Engineer: The target is a bacterial shikimate kinase, with this sequence: MGPDANIVLAGFMGSGKSAVGRALARRLARPFVDMDASIEREAGKPVHRIFAEDGEPRFRALERALVESLCRERGLVVAAGGGAVLDGRNVADFNASARLICLQAAEDEIVRRVIRGRRRPLLEGGGDKAERVRRLLRERKPIYDRIPFQVDTSGLSPEQVAGRIIRLLDDEAAGASPSPG

The starting design is a 73-residue minibinder: MSRAEEFVEAVKFLQFFPREFRAEIALEVIEKYGDKAVEKGKEFYEEYGHLSKEEQVDLFEKEFGISFEEIMS

The two are predicted to dock like this:
Amino acid sequence: MGPDANIVLAGFMGSGKSAVGRALARRLARPFVDMDASIEREAGKPVHRIFAEDGEPRFRALERALVESLCRERGLVVAAGGGAVLDGRNVADFNASARLICLQAAEDEIVRRVIRGRRRPLLEGGGDKAERVRRLLRERKPIYDRIPFQVDTSGLSPEQVAGRIIRLLDDEAAGASPSPG
Amino acid sequence: MSRAEEFVEAVKFLQFFPREFRAEIALEVIEKYGDKAVEKGKEFYEEYGHLSKEEQVDLFEKEFGISFEEIMS
Repeated sequence: MGPDANIVLAGFMGSGKSAVGRALARRLARPFVDMDASIEREAGKPVHRIFAEDGEPRFRALERALVESLCRERGLVVAAGGGAVLDGRNVADFNASARLICLQAAEDEIVRRVIRGRRRPLLEGGGDKAERVRRLLRERKPIYDRIPFQVDTSGLSPEQVAGRIIRLLDDEAAGASPSPG
Repeated sequence: MSRAEEFVEAVKFLQFFPREFRAEIALEVIEKYGDKAVEKGKEFYEEYGHLSKEEQVDLFEKEFGISFEEIMS
């Protein structure tokens, strides 16, 4: 893998991919690509309208085409959409052409970010909503856990996470043998 | 079938969204309308289901007081 291979950030919704990706791109002086924003530009409409009007399969087709296109480029920092890694073809292509890194966060932190806690007493029953988010996170965990590089973002600023990613990549570039531990 | 799933079935165009977003949208409506949410979903489809999905999206946001962009951001 060349020194200018793309860096692709994956993770569940609320994991901070865009904020970390922007910080990382700035520190590395690389262009930043938000996949969902790119899909919106290609489709000419926001993602929710793509879903409502054209359906999820159309969104996934646009997403797949974008992955293929990005994997032909180099030197990017890419924030992958939350569902992009659910397609094993996308994961395989990212692993073959890029540094695919999964951003992790504490379950409670993800739940807070996703729920947006704006509502009052009805959200006391929002235990249902929180539990649904936890269930979806746990359902998808095996897919995320298979990504070779994992970075915990809990309690860290995007800049601190970007620094950890850079150290991770520097260690790999130095040819350090993975310790079997 | 959960109340969220019944709501999605009633409004129909929400079935085009990924599962996690369908659930989140439905739960926002259930938070506001409680036990009446599914009934309101059926009434929405009866009144507006013949319209284009573009029109239904706009009317849904107005009728239920939600923002798809905020939910999916």

Where does it sit?

Analyst: A binder loop and helices 4 and 5 lie against the target stretch from H48 to E56. Binder helix 2 faces a second, largely basic region that includes target K129, R132 and R140. All structures and changes in binding here are computed, with none measured.

Engineer: What happens with F16D and S73D in the binder?

Analyst: The variant ranks about level with the start, which remains the parent, the design that substitutions are made on. Binder F16, in the loop, touches target A52 and G55 and shares a backbone hydrogen bond with target E56. Aspartate keeps only the A52 contact, at no evident net cost. Neither residue at binder position 73 holds a lasting contact.

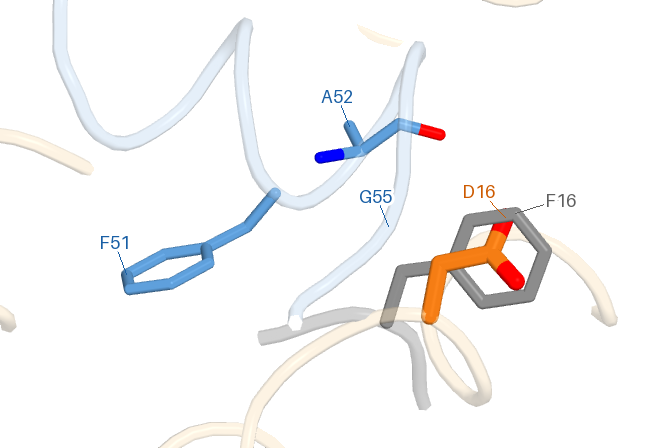
F16D is shown near target F51, A52 and G55, with the old side chain gray, the new one orange and target residues blue. Here and below, any dashes link polar atoms that lie close in one sampled model; the discussion ignores those that don't recur across predictions.

Engineer: And L27Q with F68I?

Analyst: This variant ranks higher and becomes the parent. On helix 2, binder L27 lies against target K129, whereas Q27 meets R132. On helix 5, isoleucine keeps the phenylalanine's contact with target H48. Binder E31 also gains a salt bridge to target R120, while binder E28 loses its bridge to K129. A polar glutamine may suit this charged surface better than leucine, but the credit belongs to the pair.

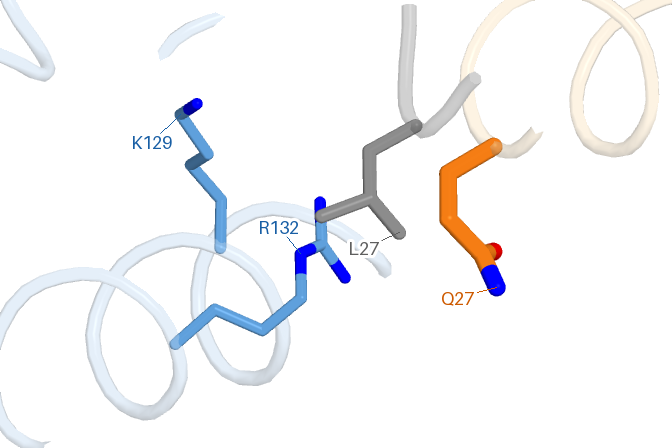
L27Q is shown with target K129 and R132.

Engineer: How do E61T and M72H fare?

Analyst: They rank far lower, and the binder has no reliable placement. In the parent, E61 only grazes target H48 and R49, while M72 rests against target H48 and F51. Replacing that flexible, nonpolar chain with a polar ring is the likelier cause, though the effects aren't separated.

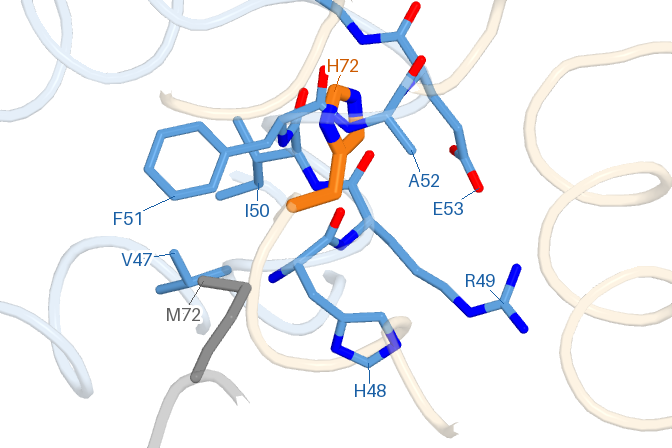
M72H is overlaid on the parent's pose, near target V47, H48 and F51.

Engineer: What about Q27V and M72A?

Analyst: The calculation strongly disfavors them and settles on no trustworthy pose. Valine removes the polar side chain beside target R132, and alanine is probably too short to fill methionine's place against target H48 and F51. Either could matter.

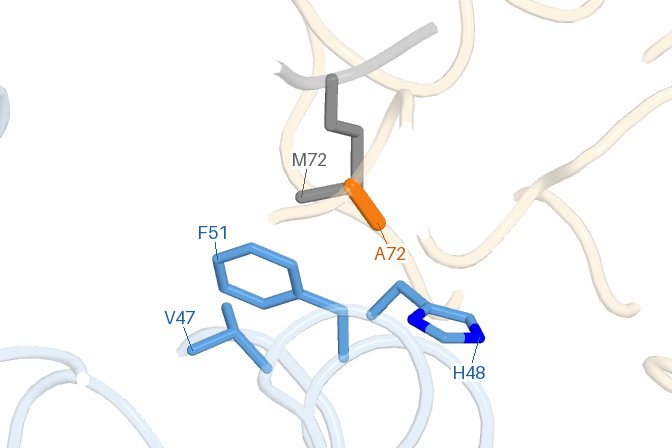
M72A is placed on the parent's pose beside target V47, H48 and F51.

Engineer: What does F16N do alone?

Analyst: It is predicted to improve binding and is carried forward. Binder N16 retains the contact with target G55 and the backbone hydrogen bond with E56. It also touches target A52 and hydrogen-bonds to its backbone. The amide can donate a hydrogen bond, which the side chains of phenylalanine and aspartate cannot, and that plausibly explains the gain.

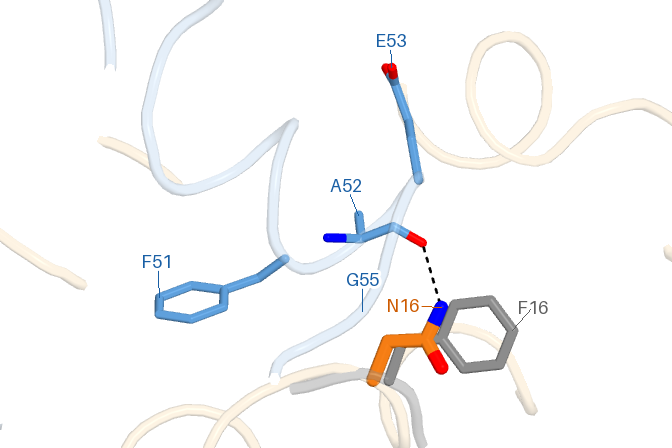
F16N appears with target F51, A52, E53 and G55.

Engineer: Suppose P18K is combined with M72D.

Analyst: That variant ranks far below the parent, with its position on the target uncertain. In the parent, P18 sits against target F51 and E56, and M72 also touches F51. Both substitutions would bring a charge beside that aromatic ring, and losing proline may loosen the binder loop.

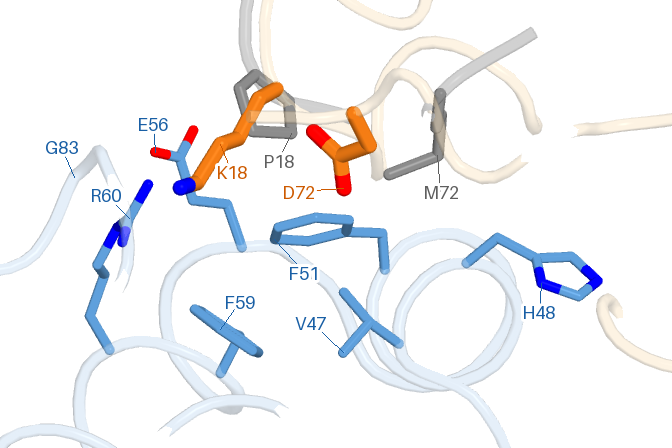
P18K and M72D are overlaid on the parent's pose, with target residues including H48, F51 and E56.

Engineer: And E69Q with I71Q?

Analyst: They are predicted to impair binding severely, and no dependable pose emerges. The parent's E69 touches target H48, and its I71 backbone hydrogen-bonds to target R120. Glutamine could in principle preserve both interactions, so the contacts don't explain the drop.

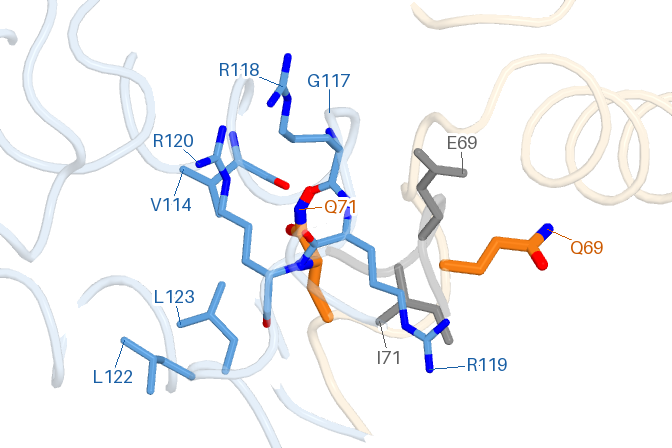
I71Q and E69Q are shown with target residues including R118, R120 and L123.

Engineer: What is the effect of N16K?

Analyst: The modelled interface deteriorates sharply. Lysine still touches target A52 and G55, but the hydrogen bonds to the A52 and E56 backbones disappear, and a new salt bridge from binder E24 to target K129 doesn't compensate. The aspartate variant also loses the E56 bond and holds its rank, so losing the amide's bond or adding a long, positive chain seems more important.

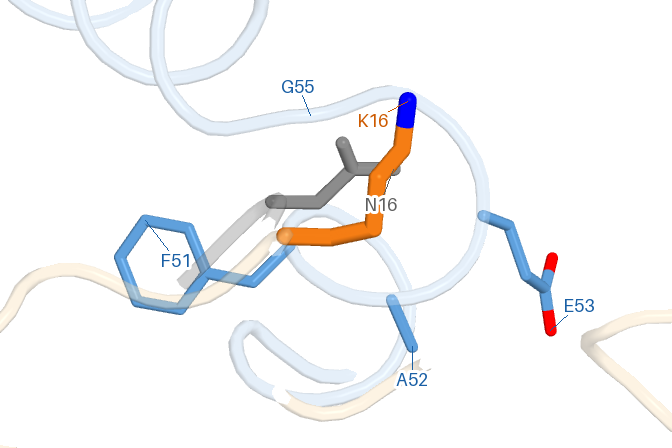
N16K is drawn beside target F51, A52, E53 and G55.

Engineer: How about E54A, on helix 4?

Analyst: The modelled interface improves, making this the new parent. Binder E54 holds its negative charge close to target E53. Alanine keeps the contact without the charge, and its backbone gains a hydrogen bond to target R49. Relief of repulsion is the likely reason.

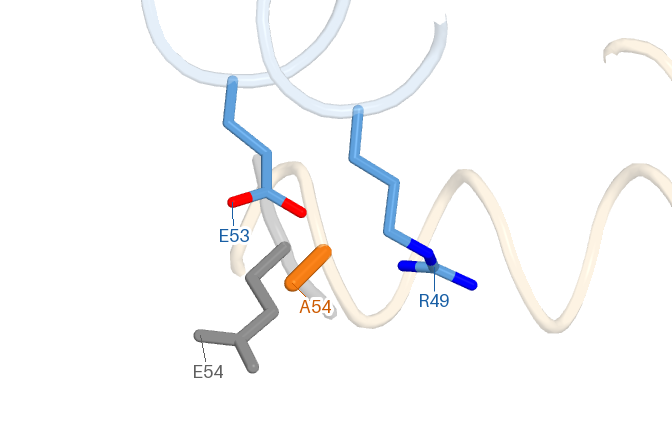
E54A is shown with target R49 and E53.

Engineer: What comes of E24T and E28R?

Analyst: The pair is heavily disfavored by the calculation, which cannot place the binder with confidence. In the parent, E24 forms a salt bridge with target R132, and E28 with target R120. Threonine removes the first charge and arginine reverses the second, probably spoiling the match to this basic surface.

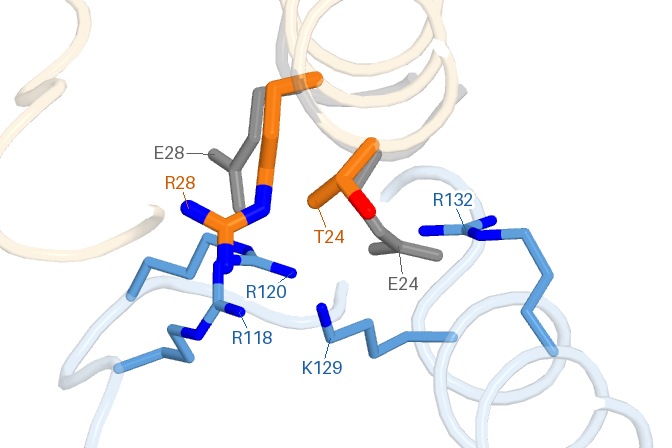
E28R and E24T are laid onto the parent's pose near target R118, R120, K129 and R132.

Engineer: And E28L by itself?

Analyst: It ranks far lower. The salt bridge to target R120 is gone, and leucine finds no stable partner. Because the substitution stands alone, it supports a need for the acidic side chain at binder position 28.

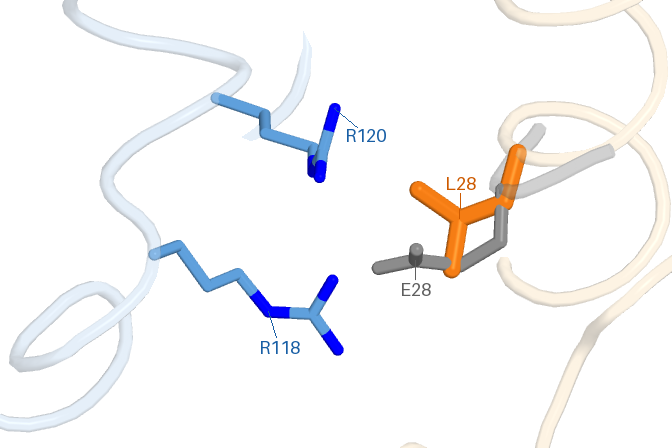
E28L appears with target R118 and R120.

Engineer: What about P18M with M72W?

Analyst: Binding is predicted to be greatly impaired, and the pose is unresolved. Both replacements are hydrophobic, so that property alone seems insufficient around target F51. Tryptophan may be too bulky beside target H48 and F51, or methionine may lack the rigidity proline gives the binder loop.

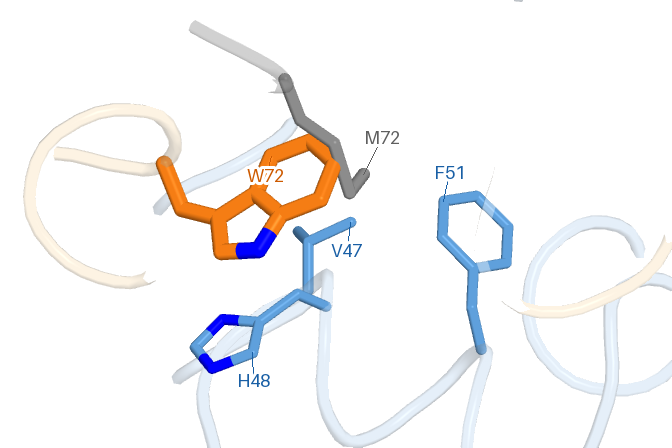
M72W is superimposed on the parent's pose with target V47, H48 and F51.

Engineer: How does E20D compare?

Analyst: Its rank is essentially unchanged, so the parent keeps E20. Either acid touches target L136 and forms a salt bridge with R140. Aspartate also lies near the like charge of target E139, while binder E24 and E70 gain contacts with target K129 and R118, respectively. Preserving the bridge may be why the shorter chain is tolerated.

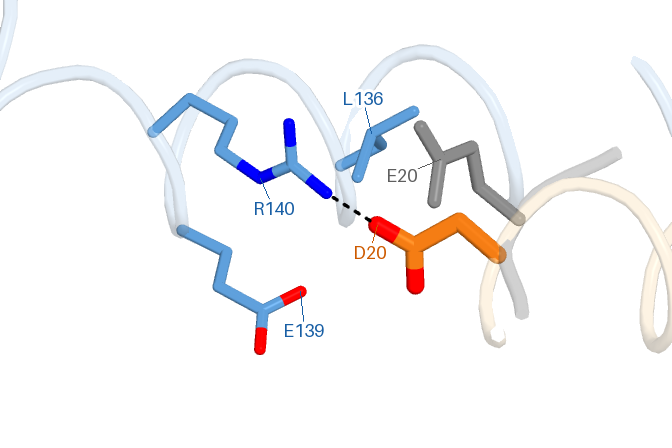
E20D is shown among target L136, E139 and R140.

Engineer: And V57F together with E70D?

Analyst: The calculation has no clear preference, and the parent stays. Binder V57 touches target R49, and phenylalanine extends to H48 and A52. Binder position 70 loses a glancing contact with target R118. Meanwhile, binder A54 loses its hydrogen bond to R49 and binder I68 loses contact with H48, so gains and losses may cancel.

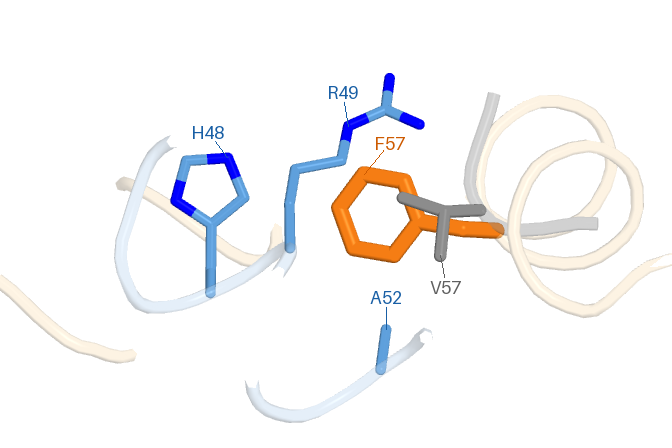
V57F is drawn with target H48, R49 and A52.

Engineer: What do A23E and K53N do?

Analyst: They are favored by the calculation, and both enter the parent. Binder A23 has no consistent contact, whereas E23 lies against target R132 and forms a salt bridge with R135. At binder position 53, lysine's contact with target E53 gives way to a hydrogen bond from asparagine to the target A52 backbone. Both look chemically suitable, but neither is tested alone.

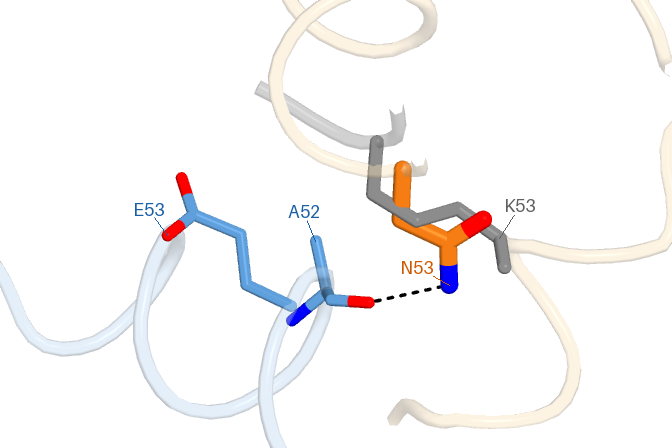
K53N in the binder is shown beside target A52 and E53.

Engineer: How about F17S and E31D?

Analyst: The modelled interface deteriorates greatly. Binder F17 nestles against target H48, F51 and A52, while serine only brushes the latter two. Binder E31 touches target L123, but D31 merely skims target E124. Binder M72 also loses contact with F51. Lost aromatic packing is a plausible cause, though the shortened acid may contribute.

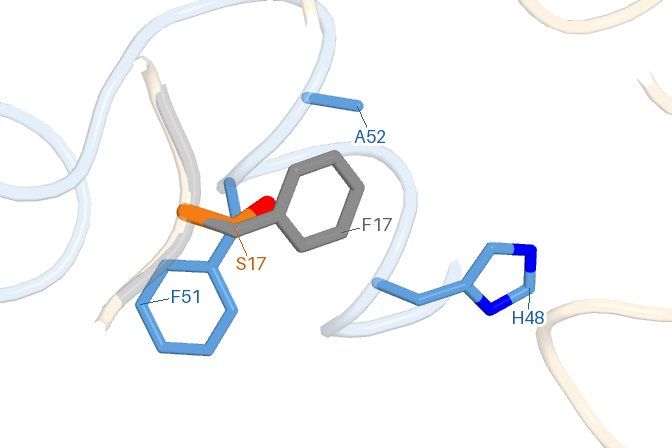
F17S appears with target H48, F51 and A52.

Engineer: What happens with P18Y alone?

Analyst: It ranks far below the parent. Tyrosine keeps the contacts with target F51 and E56 and also reaches R60. However, binder F17 loses target H48, binder E23 loses target R132, and binder N53 shifts its hydrogen bond from target A52 to E53. Proline's compact ring may hold the loop in a shape that the wider interface depends on.

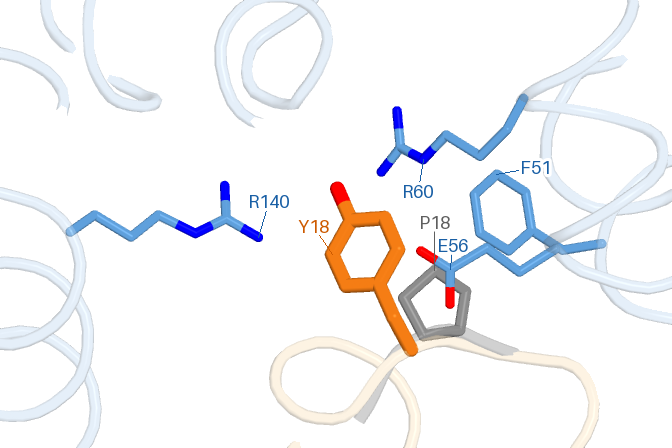
P18Y is shown with target F51, E56, R60 and R140.

Engineer: And I68A with E69L?

Analyst: The calculation strongly disfavors this variant. Alanine loses isoleucine's contact with target H48, while leucine keeps glutamate's contact there and removes a like charge near target E40. Binder E23 and V57 also lose their packing against target R132 and R49. The missing bulk at position 68 may be responsible, but both variants that replace E69 fall far, so that residue may matter too.

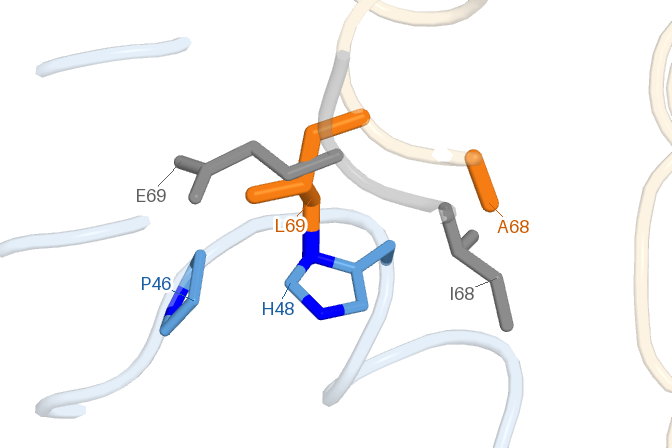
E69L and I68A are drawn near target P46 and H48.

Engineer: Which design ranks highest overall?

Analyst: The one carrying F16N, A23E, L27Q, K53N, E54A and F68I. It ranks far above the start, and its interface is predicted with confidence. Its sequence is: MSRAEEFVEAVKFLQNFPREFREEIAQEVIEKYGDKAVEKGKEFYEEYGHLSNAEQVDLFEKEFGISIEEIMS

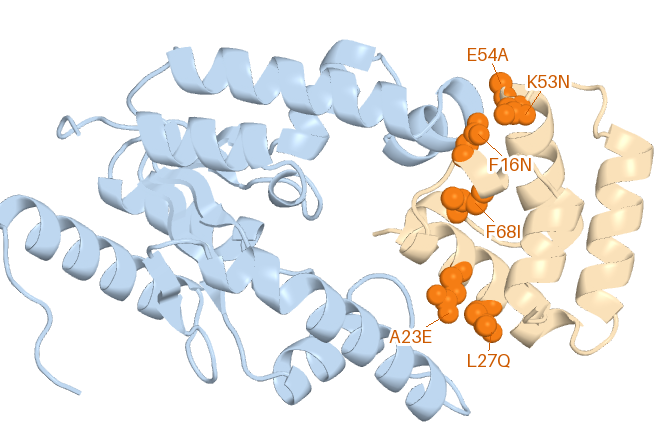
The whole final complex shows the target in pale blue and the binder in pale orange, with side chains that differ from the start as orange spheres.

Engineer: What does this target want from a binder?

Analyst: The predictions favor well-fitted nonpolar packing around target H48, F51 and A52, supplied by binder F17, P18, I68 and M72. Of these, only P18 is changed alone. Beside that patch, they favor asparagine at binder position 16, and possibly 53, to hydrogen-bond with the target A52 backbone, and a small, neutral residue at 54.

Along helix 2, they favor acids facing the target's arginines: binder E20 with R140, E23 with R135, E24 with R132 and, with the most direct support, E28 with R120. Aspartate serves about as well at position 20, and polar Q27 fits alongside.

The predictions argue against an acid at binder position 54, lysine at 16, replacing proline at 18 or removing the negative charge at 28. The paired variants also caution against shrinking binder F17 or I68, changing E69 and I71 together, or replacing M72.